The starting design is an 83-residue minibinder against the reductase component of 4-nitrophenol 4-monooxygenase/4-nitrocatechol 2-monooxygenase from Actinomycetes. Every structure and outcome here is a computed prediction, untested by experiment.

Target sequence: MTEQDFRDLMAGVCAPVTVVTAAEGGAPHGSTVSAFASLSLRPPMVSVALDHGSGLLARILTTGRFGVNVLGAEQEELALRFAGRSAGRFDRIRWEYDHGLPRLPDAPGWLVCELTSAVEGGDHRLLLGTVVHARTATAAPPLVYGHRTFGTHSAFTPVA

Starting binder: SDDYDEDFDLDDPEDRALYDALRDFLQDYFGNGDFFPLKDYAEDPRDIRRFAAFGKRQGYRPEEDDPFDLLVAFFRDRRRRNQ

This is the structural model for those sequences.
Amino acid sequence: MTEQDFRDLMAGVCAPVTVVTAAEGGAPHGSTVSAFASLSLRPPMVSVALDHGSGLLARILTTGRFGVNVLGAEQEELALRFAGRSAGRFDRIRWEYDHGLPRLPDAPGWLVCELTSAVEGGDHRLLLGTVVHARTATAAPPLVYGHRTFGTHSAFTPVA
Amino acid sequence: SDDYDEDFDLDDPEDRALYDALRDFLQDYFGNGDFFPLKDYAEDPRDIRRFAAFGKRQGYRPEEDDPFDLLVAFFRDRRRRNQ
């Protein structure tokens, strides 16, 4: 299997789109992440994978806390803004501190997490977080990435 | 296939210059990001070519226009075509 074969396969695997955030010394940090999943109900836990070289990873390992902004279907621009390197990315968008973490209030999902462990996963760290606060907006369609593009979820039409 | 590709020729010096400028933007922009699928986008010549072809069709001017705005427009166009 080549590296390109893996990339081509994963391009077809749909994923949620989140902006994971941290705050250190009063400064907000955030990065777009699709390696996000629920992990546990009792206690409520999620997982997030971040690159070893990620500045956000370093902040979360220091603070022991992170936020997860689960993006909605029309938030591709926010996803792209936090997906790369951009000075002042928080300066040009609506955001607020909530439980001391940067929240994007237009995102339909919000989780406040305490870091439980950080597990090695090749060139990434898999962060396991206990959810201590959660908020969701009713009936908001999700932002999904798959097949090299952004989209949303739509249920199949029932078969008679 | 995307129709952008039919009007885009990497042997044309202007098209090649546009490709190179947008490739450099994508690689610089996503190189330290955590969003795995878009890091791959910046490393796949097929995806770079699609983005550059879209830029040509939109009349993108490398010295005057913001490539991030083009990127947002590109993904909104692809979203629309997939619905």
């Amino acid at each position: 299997m080549t590296e390109q074969d893996f990339r081509d396969l994963m391009a077809g695997v749909c994923a949620p789109v989140t902006v994971v955030t941290a705050a250190e010394g009063g400064a907000p940090h955030g990065s777009t992440v699709s390696a996000f999943a629920s992990l546990s109900l009792r206690p409520p836990m999620v997982s997030v994978a971040l690159d070893h070289g990620s500045g956000l990873l370093a902040r979360i390992l220091t603070t022991g806390r992170f936020g997860v902004n689960v993006l909605g279907a029309e938030q591709e621009e926010l996803a792209l803004r936090f997906a790369g390197r951009s000075a002042g990315r928080f300066d040009r968008i609506r955001w607020e501190y909530d439980h001391g973490l940067p929240r994007l209030p237009d995102a339909p999902g919000w989780l406040v997490c305490e870091l439980t462990s950080a597990v090695e996963g090749g060139d990434h760290r898999l962060l396991l977080g206990t959810v201590v606060h959660a908020r969701t907006a009713t009936a908001a369609p999700p932002l999904v990435y798959g097949h090299r593009t952004f989209g949303t979820h739509s249920a199949f039409t029932p078969v008679a | 296939s995307d129709d952008y590709d039919e009007d885009f020729d990497l042997d044309d010096p202007e098209d090649r210059a546009l490709y190179d400028a947008l490739r450099d933007f994508l690689q610089d922009y996503f190189g330290n990001g955590d969003f795995f699928p878009l890091k791959d986008y910046a490393e796949d010549p097929r995806d770079i070519r699609r983005f550059a072809a879209f830029g040509k069709r939109q009349g993108y001017r490398p010295e005057e226009d913001d490539p991030f705005d083009l990127l947002v427009a590109f993904f909104r166009d692809r979203r629309r075509r997939n619905q």

The binder's second and fifth helices gather around the target's Glu77 to Arg85 stretch. A binder loop carrying Asp34 and Phe35 lies against the target strand at Ser31 and Thr32, while acidic side chains further along pair with target Arg7 and Arg148. Each variant makes one swap in the reference, the best binder so far.

Q: Binder Phe68, in the fifth helix, rests against target Glu77, Leu80 and Arg81. How does Phe68 to Lys change affinity?

A: It is predicted to lower it. Lysine finds no steady partner, even with Glu77 nearby, suggesting that the ring's packing matters more than a possible charge pair.

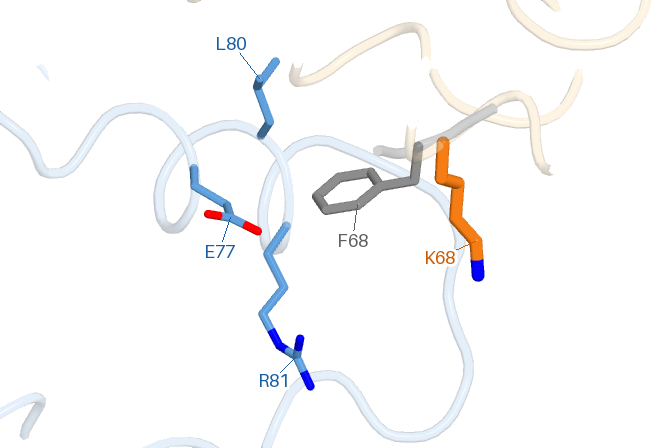
Phe68 to Lys, with the old side chain gray, the new one orange, and target Glu77, Leu80 and Arg81 blue. Only one of the repeated predictions is pictured each time, with dashes for its possible hydrogen bonds; the text counts only contacts that most of the models share.

Q: Binder Leu71, a turn along, touches target Leu80. Will Leu71 to Met let the binder engage more strongly?

A: No, about as strongly in the prediction, so leucine stays. Methionine also meets Leu80 and apparently does the same hydrophobic job.

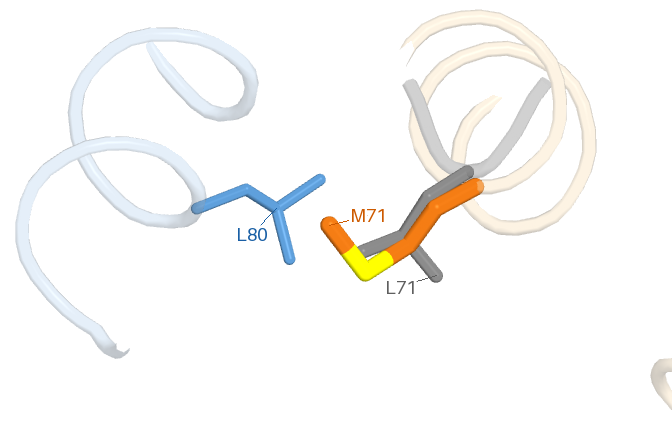
Leu71 to Met beside target Leu80.

Q: Binder Asn32, in the second helix, has no steady target contact. What happens to binding with Asn32 to Glu?

A: Predicted binding improves, and this becomes the reference. Glutamate only grazes target Arg85, Ser86 and Arg89. Attraction to the arginines may help, though no firm salt bridge appears.

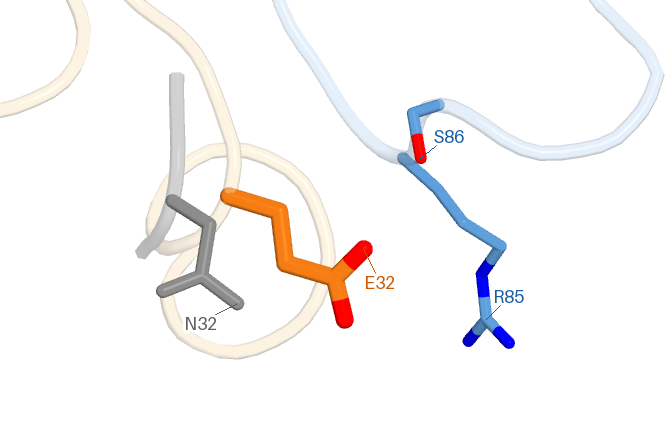
Asn32 to Glu near target Arg85 and Ser86.

Q: Binder Phe68 still covers target Glu77, Leu80 and Arg81. How does Phe68 to Gln change affinity?

A: Modelled affinity falls. Glutamine holds no lasting contact, and binder Tyr29 loses its hydrogen bond to the target's Arg81 backbone. A flexible polar chain seems a poor substitute for the ring.

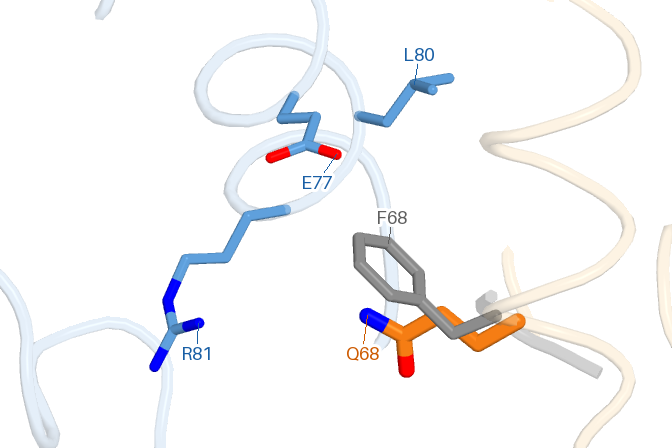
Phe68 to Gln with target Glu77, Leu80 and Arg81.

Q: That patch under binder Phe68 includes the target's positive Arg81. Will Phe68 to Asp make the binder engage more strongly?

A: No, less strongly, as computed. Aspartate forms a salt bridge with target Arg85, but the ring's packing disappears and binder Leu71 leaves target Leu80. The charge pair probably cannot repay those losses.

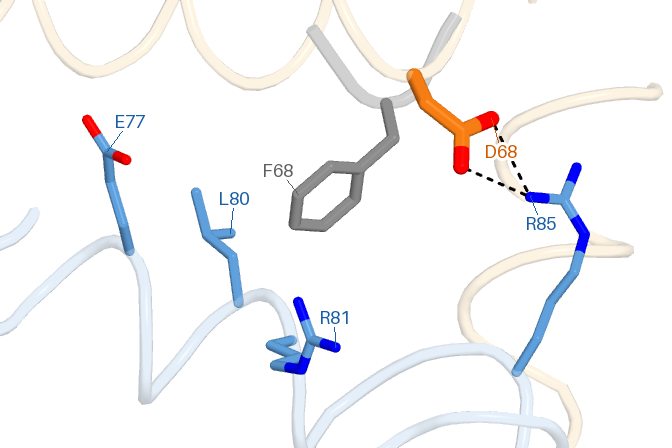
Phe68 to Asp with target Glu77, Leu80, Arg81 and Arg85.

Q: Binder Tyr29, in the second helix, lies on target Gly84 and Arg85 and hydrogen-bonds to the backbone of Leu80, Arg81 and Arg85. What happens with Tyr29 to Gln?

A: Binding is predicted to weaken. Glutamine bonds only to the Arg85 backbone. Tyrosine likely suits this spot because its ring covers the surface while positioning a hydroxyl farther away.

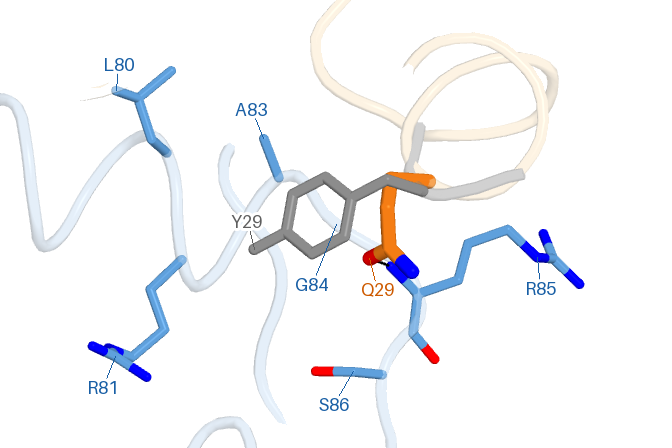
Tyr29 to Gln with target Leu80, Arg81, Gly84 and Arg85.

Q: How does Phe68 to Leu, which keeps a hydrophobic side chain where the ring meets target Glu77, Leu80 and Arg81, change affinity?

A: Expected affinity drops. Leucine makes no steady contact either. Hydrophobicity alone seems insufficient, and the ring's reach and flat face may be what every replacement lacks.

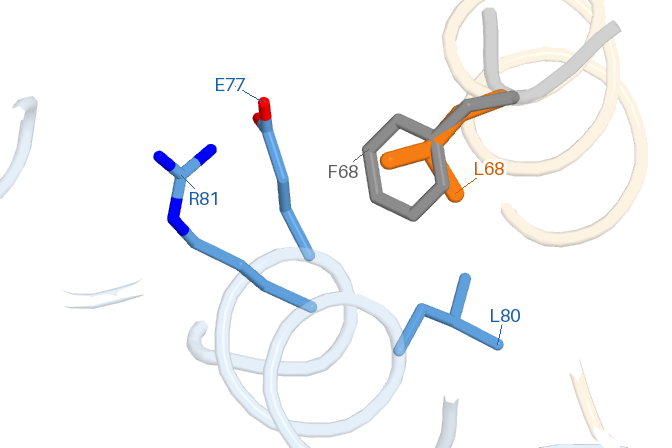
Phe68 to Leu with target Glu77, Leu80 and Arg81.

Q: In the binder's loop, Phe35 touches target Thr32, Ser34, Ala83, Tyr145 and Phe150, and shares a backbone hydrogen bond with Thr32. What happens if we go with Phe35 to Met?

A: Modelled binding improves, and Met35 joins Glu32 in the reference. Methionine keeps the backbone bond and the packing against target Thr32, Ser34 and Tyr145. Its flexibility might ease the fit, but the contacts alone don't explain the gain.

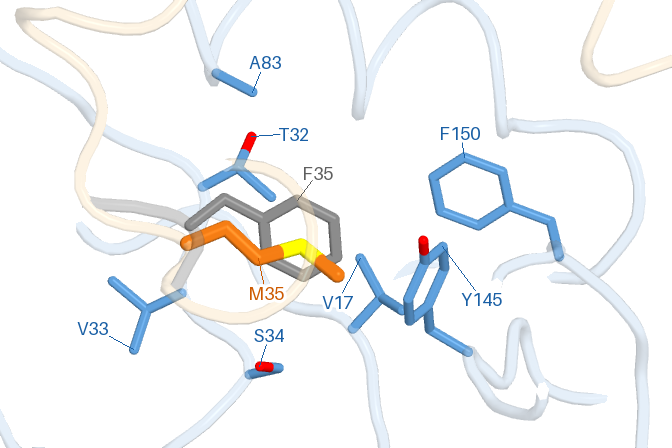
Phe35 to Met among target Thr32, Ser34, Ala83, Tyr145 and Phe150.

Q: Binder Gly33, in the same loop, brushes target Ser31, Ala83, Gly84 and Arg89. Will Gly33 to Val strengthen the interaction?

A: No, predicted strength is about the same, and glycine stays. Valine makes only glancing contacts. Binder Asp34 gains a hydrogen bond to the target's Asp51 backbone while binder Met35 loses its bond to target Thr32, perhaps an even trade.

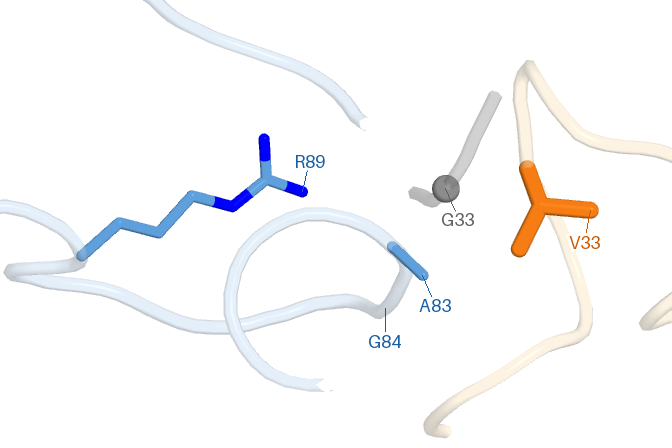
Gly33 to Val near target Ala83, Gly84 and Arg89.

Q: In the current reference, binder Glu32 hydrogen-bonds to target Ser86. How does Glu32 to Asp change affinity?

A: It is expected to change little, so Glu32 remains. The shorter aspartate loses the Ser86 bonds and just skims target Arg85, hinting that charge matters more here than exact geometry.

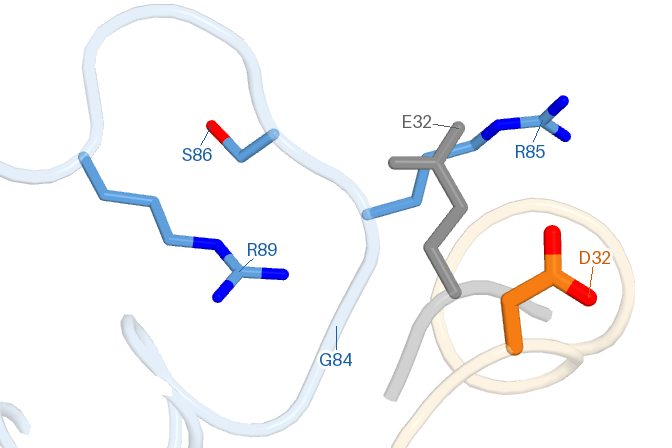
Glu32 to Asp near target Gly84, Arg85, Ser86 and Arg89.

Q: Binder Asp44, in the loop after the third helix, pairs with target Arg148 and hydrogen-bonds to Gln4, but sits near the like-charged Asp8. Will Asp44 to Pro give a stronger hold?

A: No, the computed hold is weaker. Proline has no steady contact, the binder shifts on the target, and its Met35 comes away from target Thr32 and Ser34. Lost polar bonds and proline's constrained backbone could both contribute.

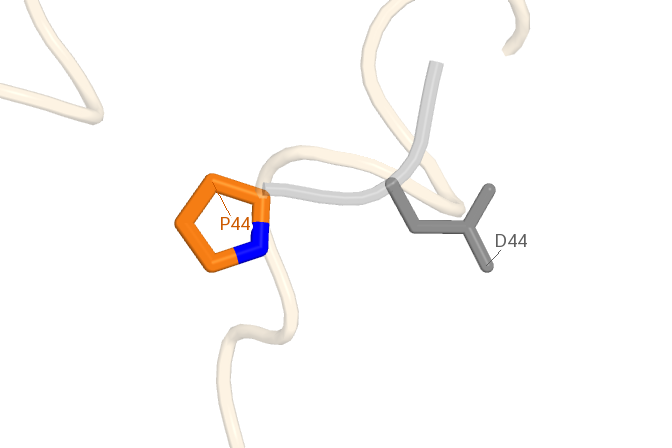
Asp44 to Pro, with the old binder laid onto the new pose.

Q: Binder Phe36, in the third helix, only just reaches target Phe6. What happens to binding with Phe36 to Tyr?

A: It improves in the prediction, and Tyr36 enters the reference. Tyrosine hydrogen-bonds to target Asp51 and settles against both Asp51 and His124. The added hydroxyl probably anchors a ring that was contributing little.

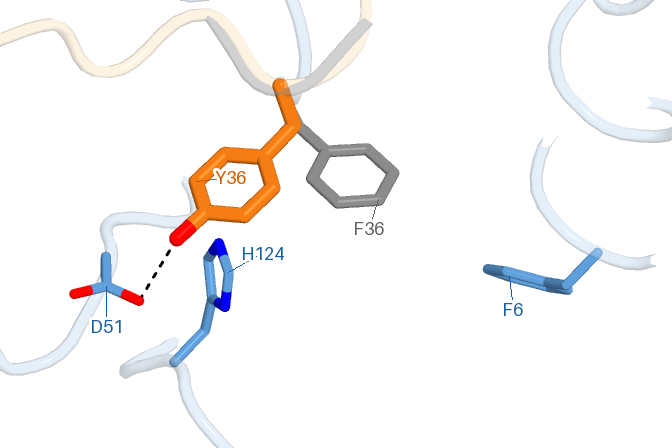
Phe36 to Tyr with target Phe6, Asp51 and His124.

Q: Binder Asp40, also in the third helix, leans on target Arg7 and forms a salt bridge with it. How does Asp40 to Glu change affinity?

A: Predicted affinity holds roughly level, and Asp40 stays. Glutamate keeps the packing without the salt bridge, so that bridge may be worth little.

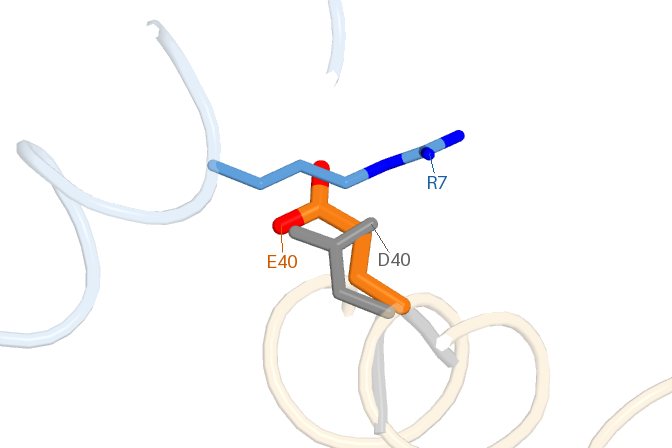
Asp40 to Glu beside target Arg7.

Q: Binder Arg78, in the fifth helix, hydrogen-bonds to the backbone of target Arg148. Will Arg78 to Asp let the binder engage more strongly?

A: No, about as strongly, as modelled, and the reference stands. Aspartate bonds to target Thr149 instead, so one hydrogen bond seems to replace another despite the reversed charge.

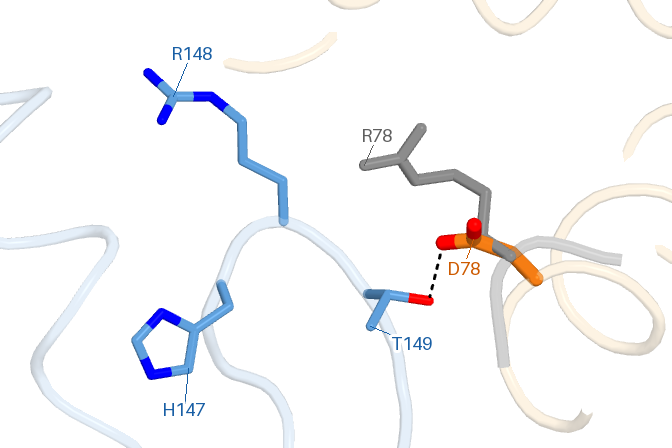
Arg78 to Asp with target His147, Arg148 and Thr149.

Q: Binder Phe30, in the second helix, nestles against target Leu80 and Ala83. What happens with Phe30 to Tyr?

A: Predicted binding gets much weaker. Tyrosine keeps those contacts, adds target Gly84 and bonds to the Leu80 backbone. However, binder Tyr29 loses its own bond to that backbone, and binder Met35 loses its bond to target Thr32. Accommodating the hydroxyl appears to disturb the neighbors.

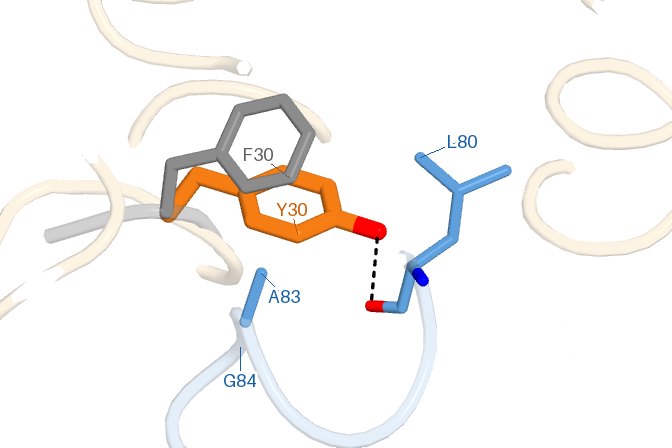
Phe30 to Tyr with target Leu80, Ala83 and Gly84.

Q: The binder's loop residue Asp34 hydrogen-bonds to target Ser31 and Ser54 and touches Leu50. How does Asp34 to Phe change affinity?

A: Computed affinity falls sharply. The ring rests on target Ala83 and cannot replace the serine bonds, and the backbone link between binder Met35 and target Thr32 also goes. The small polar side chain likely helps seat the whole loop.

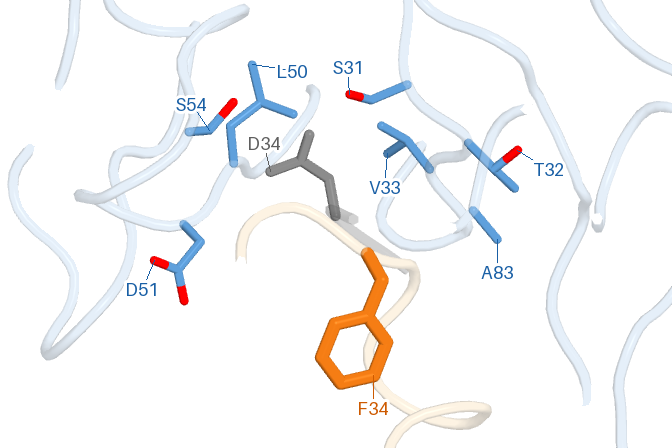
Asp34 to Phe with target Ser31, Thr32, Leu50, Ser54 and Ala83.

Q: Binder Asn82, near the chain's end, lightly touches target Thr149. Will Asn82 to Leu tighten binding?

A: No, predicted binding is similar, and Asn82 stays. Leucine does sit against Thr149, but a contact this peripheral probably adds little.

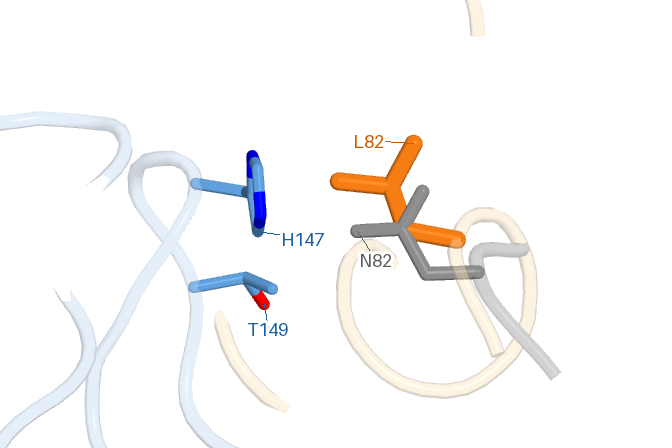
Asn82 to Leu near target His147 and Thr149.

Q: Binder Asp40 still meets target Arg7 through both packing and charge. What happens if we go with Asp40 to Phe?

A: Very little: modelled binding is roughly unchanged, and the swap is not kept. Like glutamate, phenylalanine lies against Arg7 without a salt bridge, again suggesting that packing is enough here.

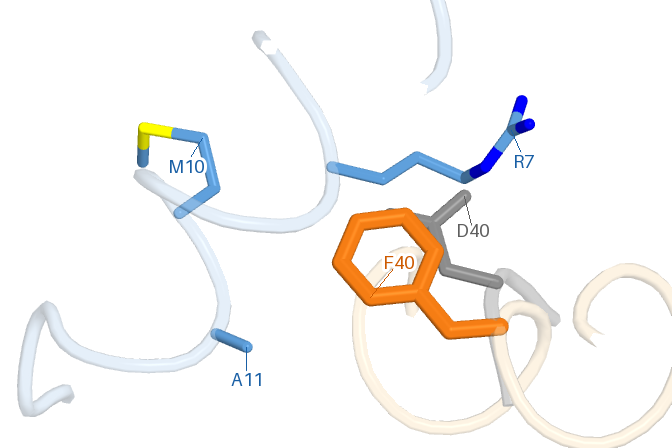
Asp40 to Phe with target Arg7, Met10 and Ala11.

The best design carries Asn32 to Glu, Phe35 to Met and Phe36 to Tyr. It ranks far above the start, and its interface is predicted with confidence.

Final binder: SDDYDEDFDLDDPEDRALYDALRDFLQDYFGEGDMYPLKDYAEDPRDIRRFAAFGKRQGYRPEEDDPFDLLVAFFRDRRRRNQ

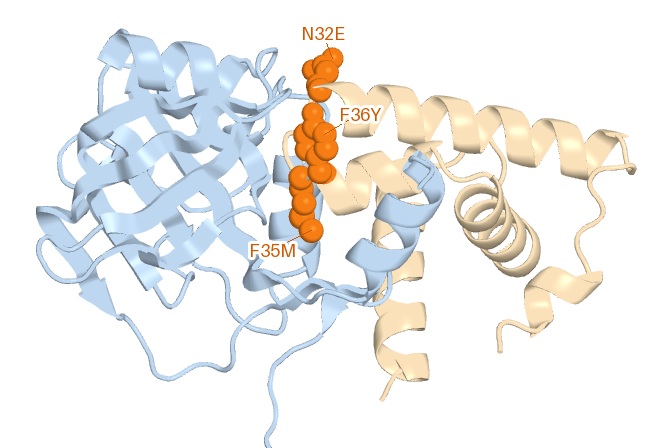
The final complex, with the target pale blue, the binder pale orange and the side chains that differ from the start as orange spheres.

So what does this target want? The predictions favor aromatic side chains around the target's Leu80 to Arg85 surface, supplied by binder Tyr29, Phe30 and Phe68. In and beside the binder's loop, they favor Asp34 for the target's Ser31 and Ser54, methionine over phenylalanine at 35, and Tyr36 reaching target Asp51. Either acidic residue serves at binder position 32, and Asp44 is worth keeping opposite target Arg148. Binder positions 33, 40, 71, 78 and 82 tolerate the swaps tried without clear benefit.

The predictions argue against removing the rings at binder positions 29 and 68, against proline at 44, and most strongly against a hydroxyl on Phe30 or a bulky ring at 34. A new contact has to be weighed against what it costs the neighbors: the same added hydroxyl raises predicted affinity at 36 and sharply lowers it at 30.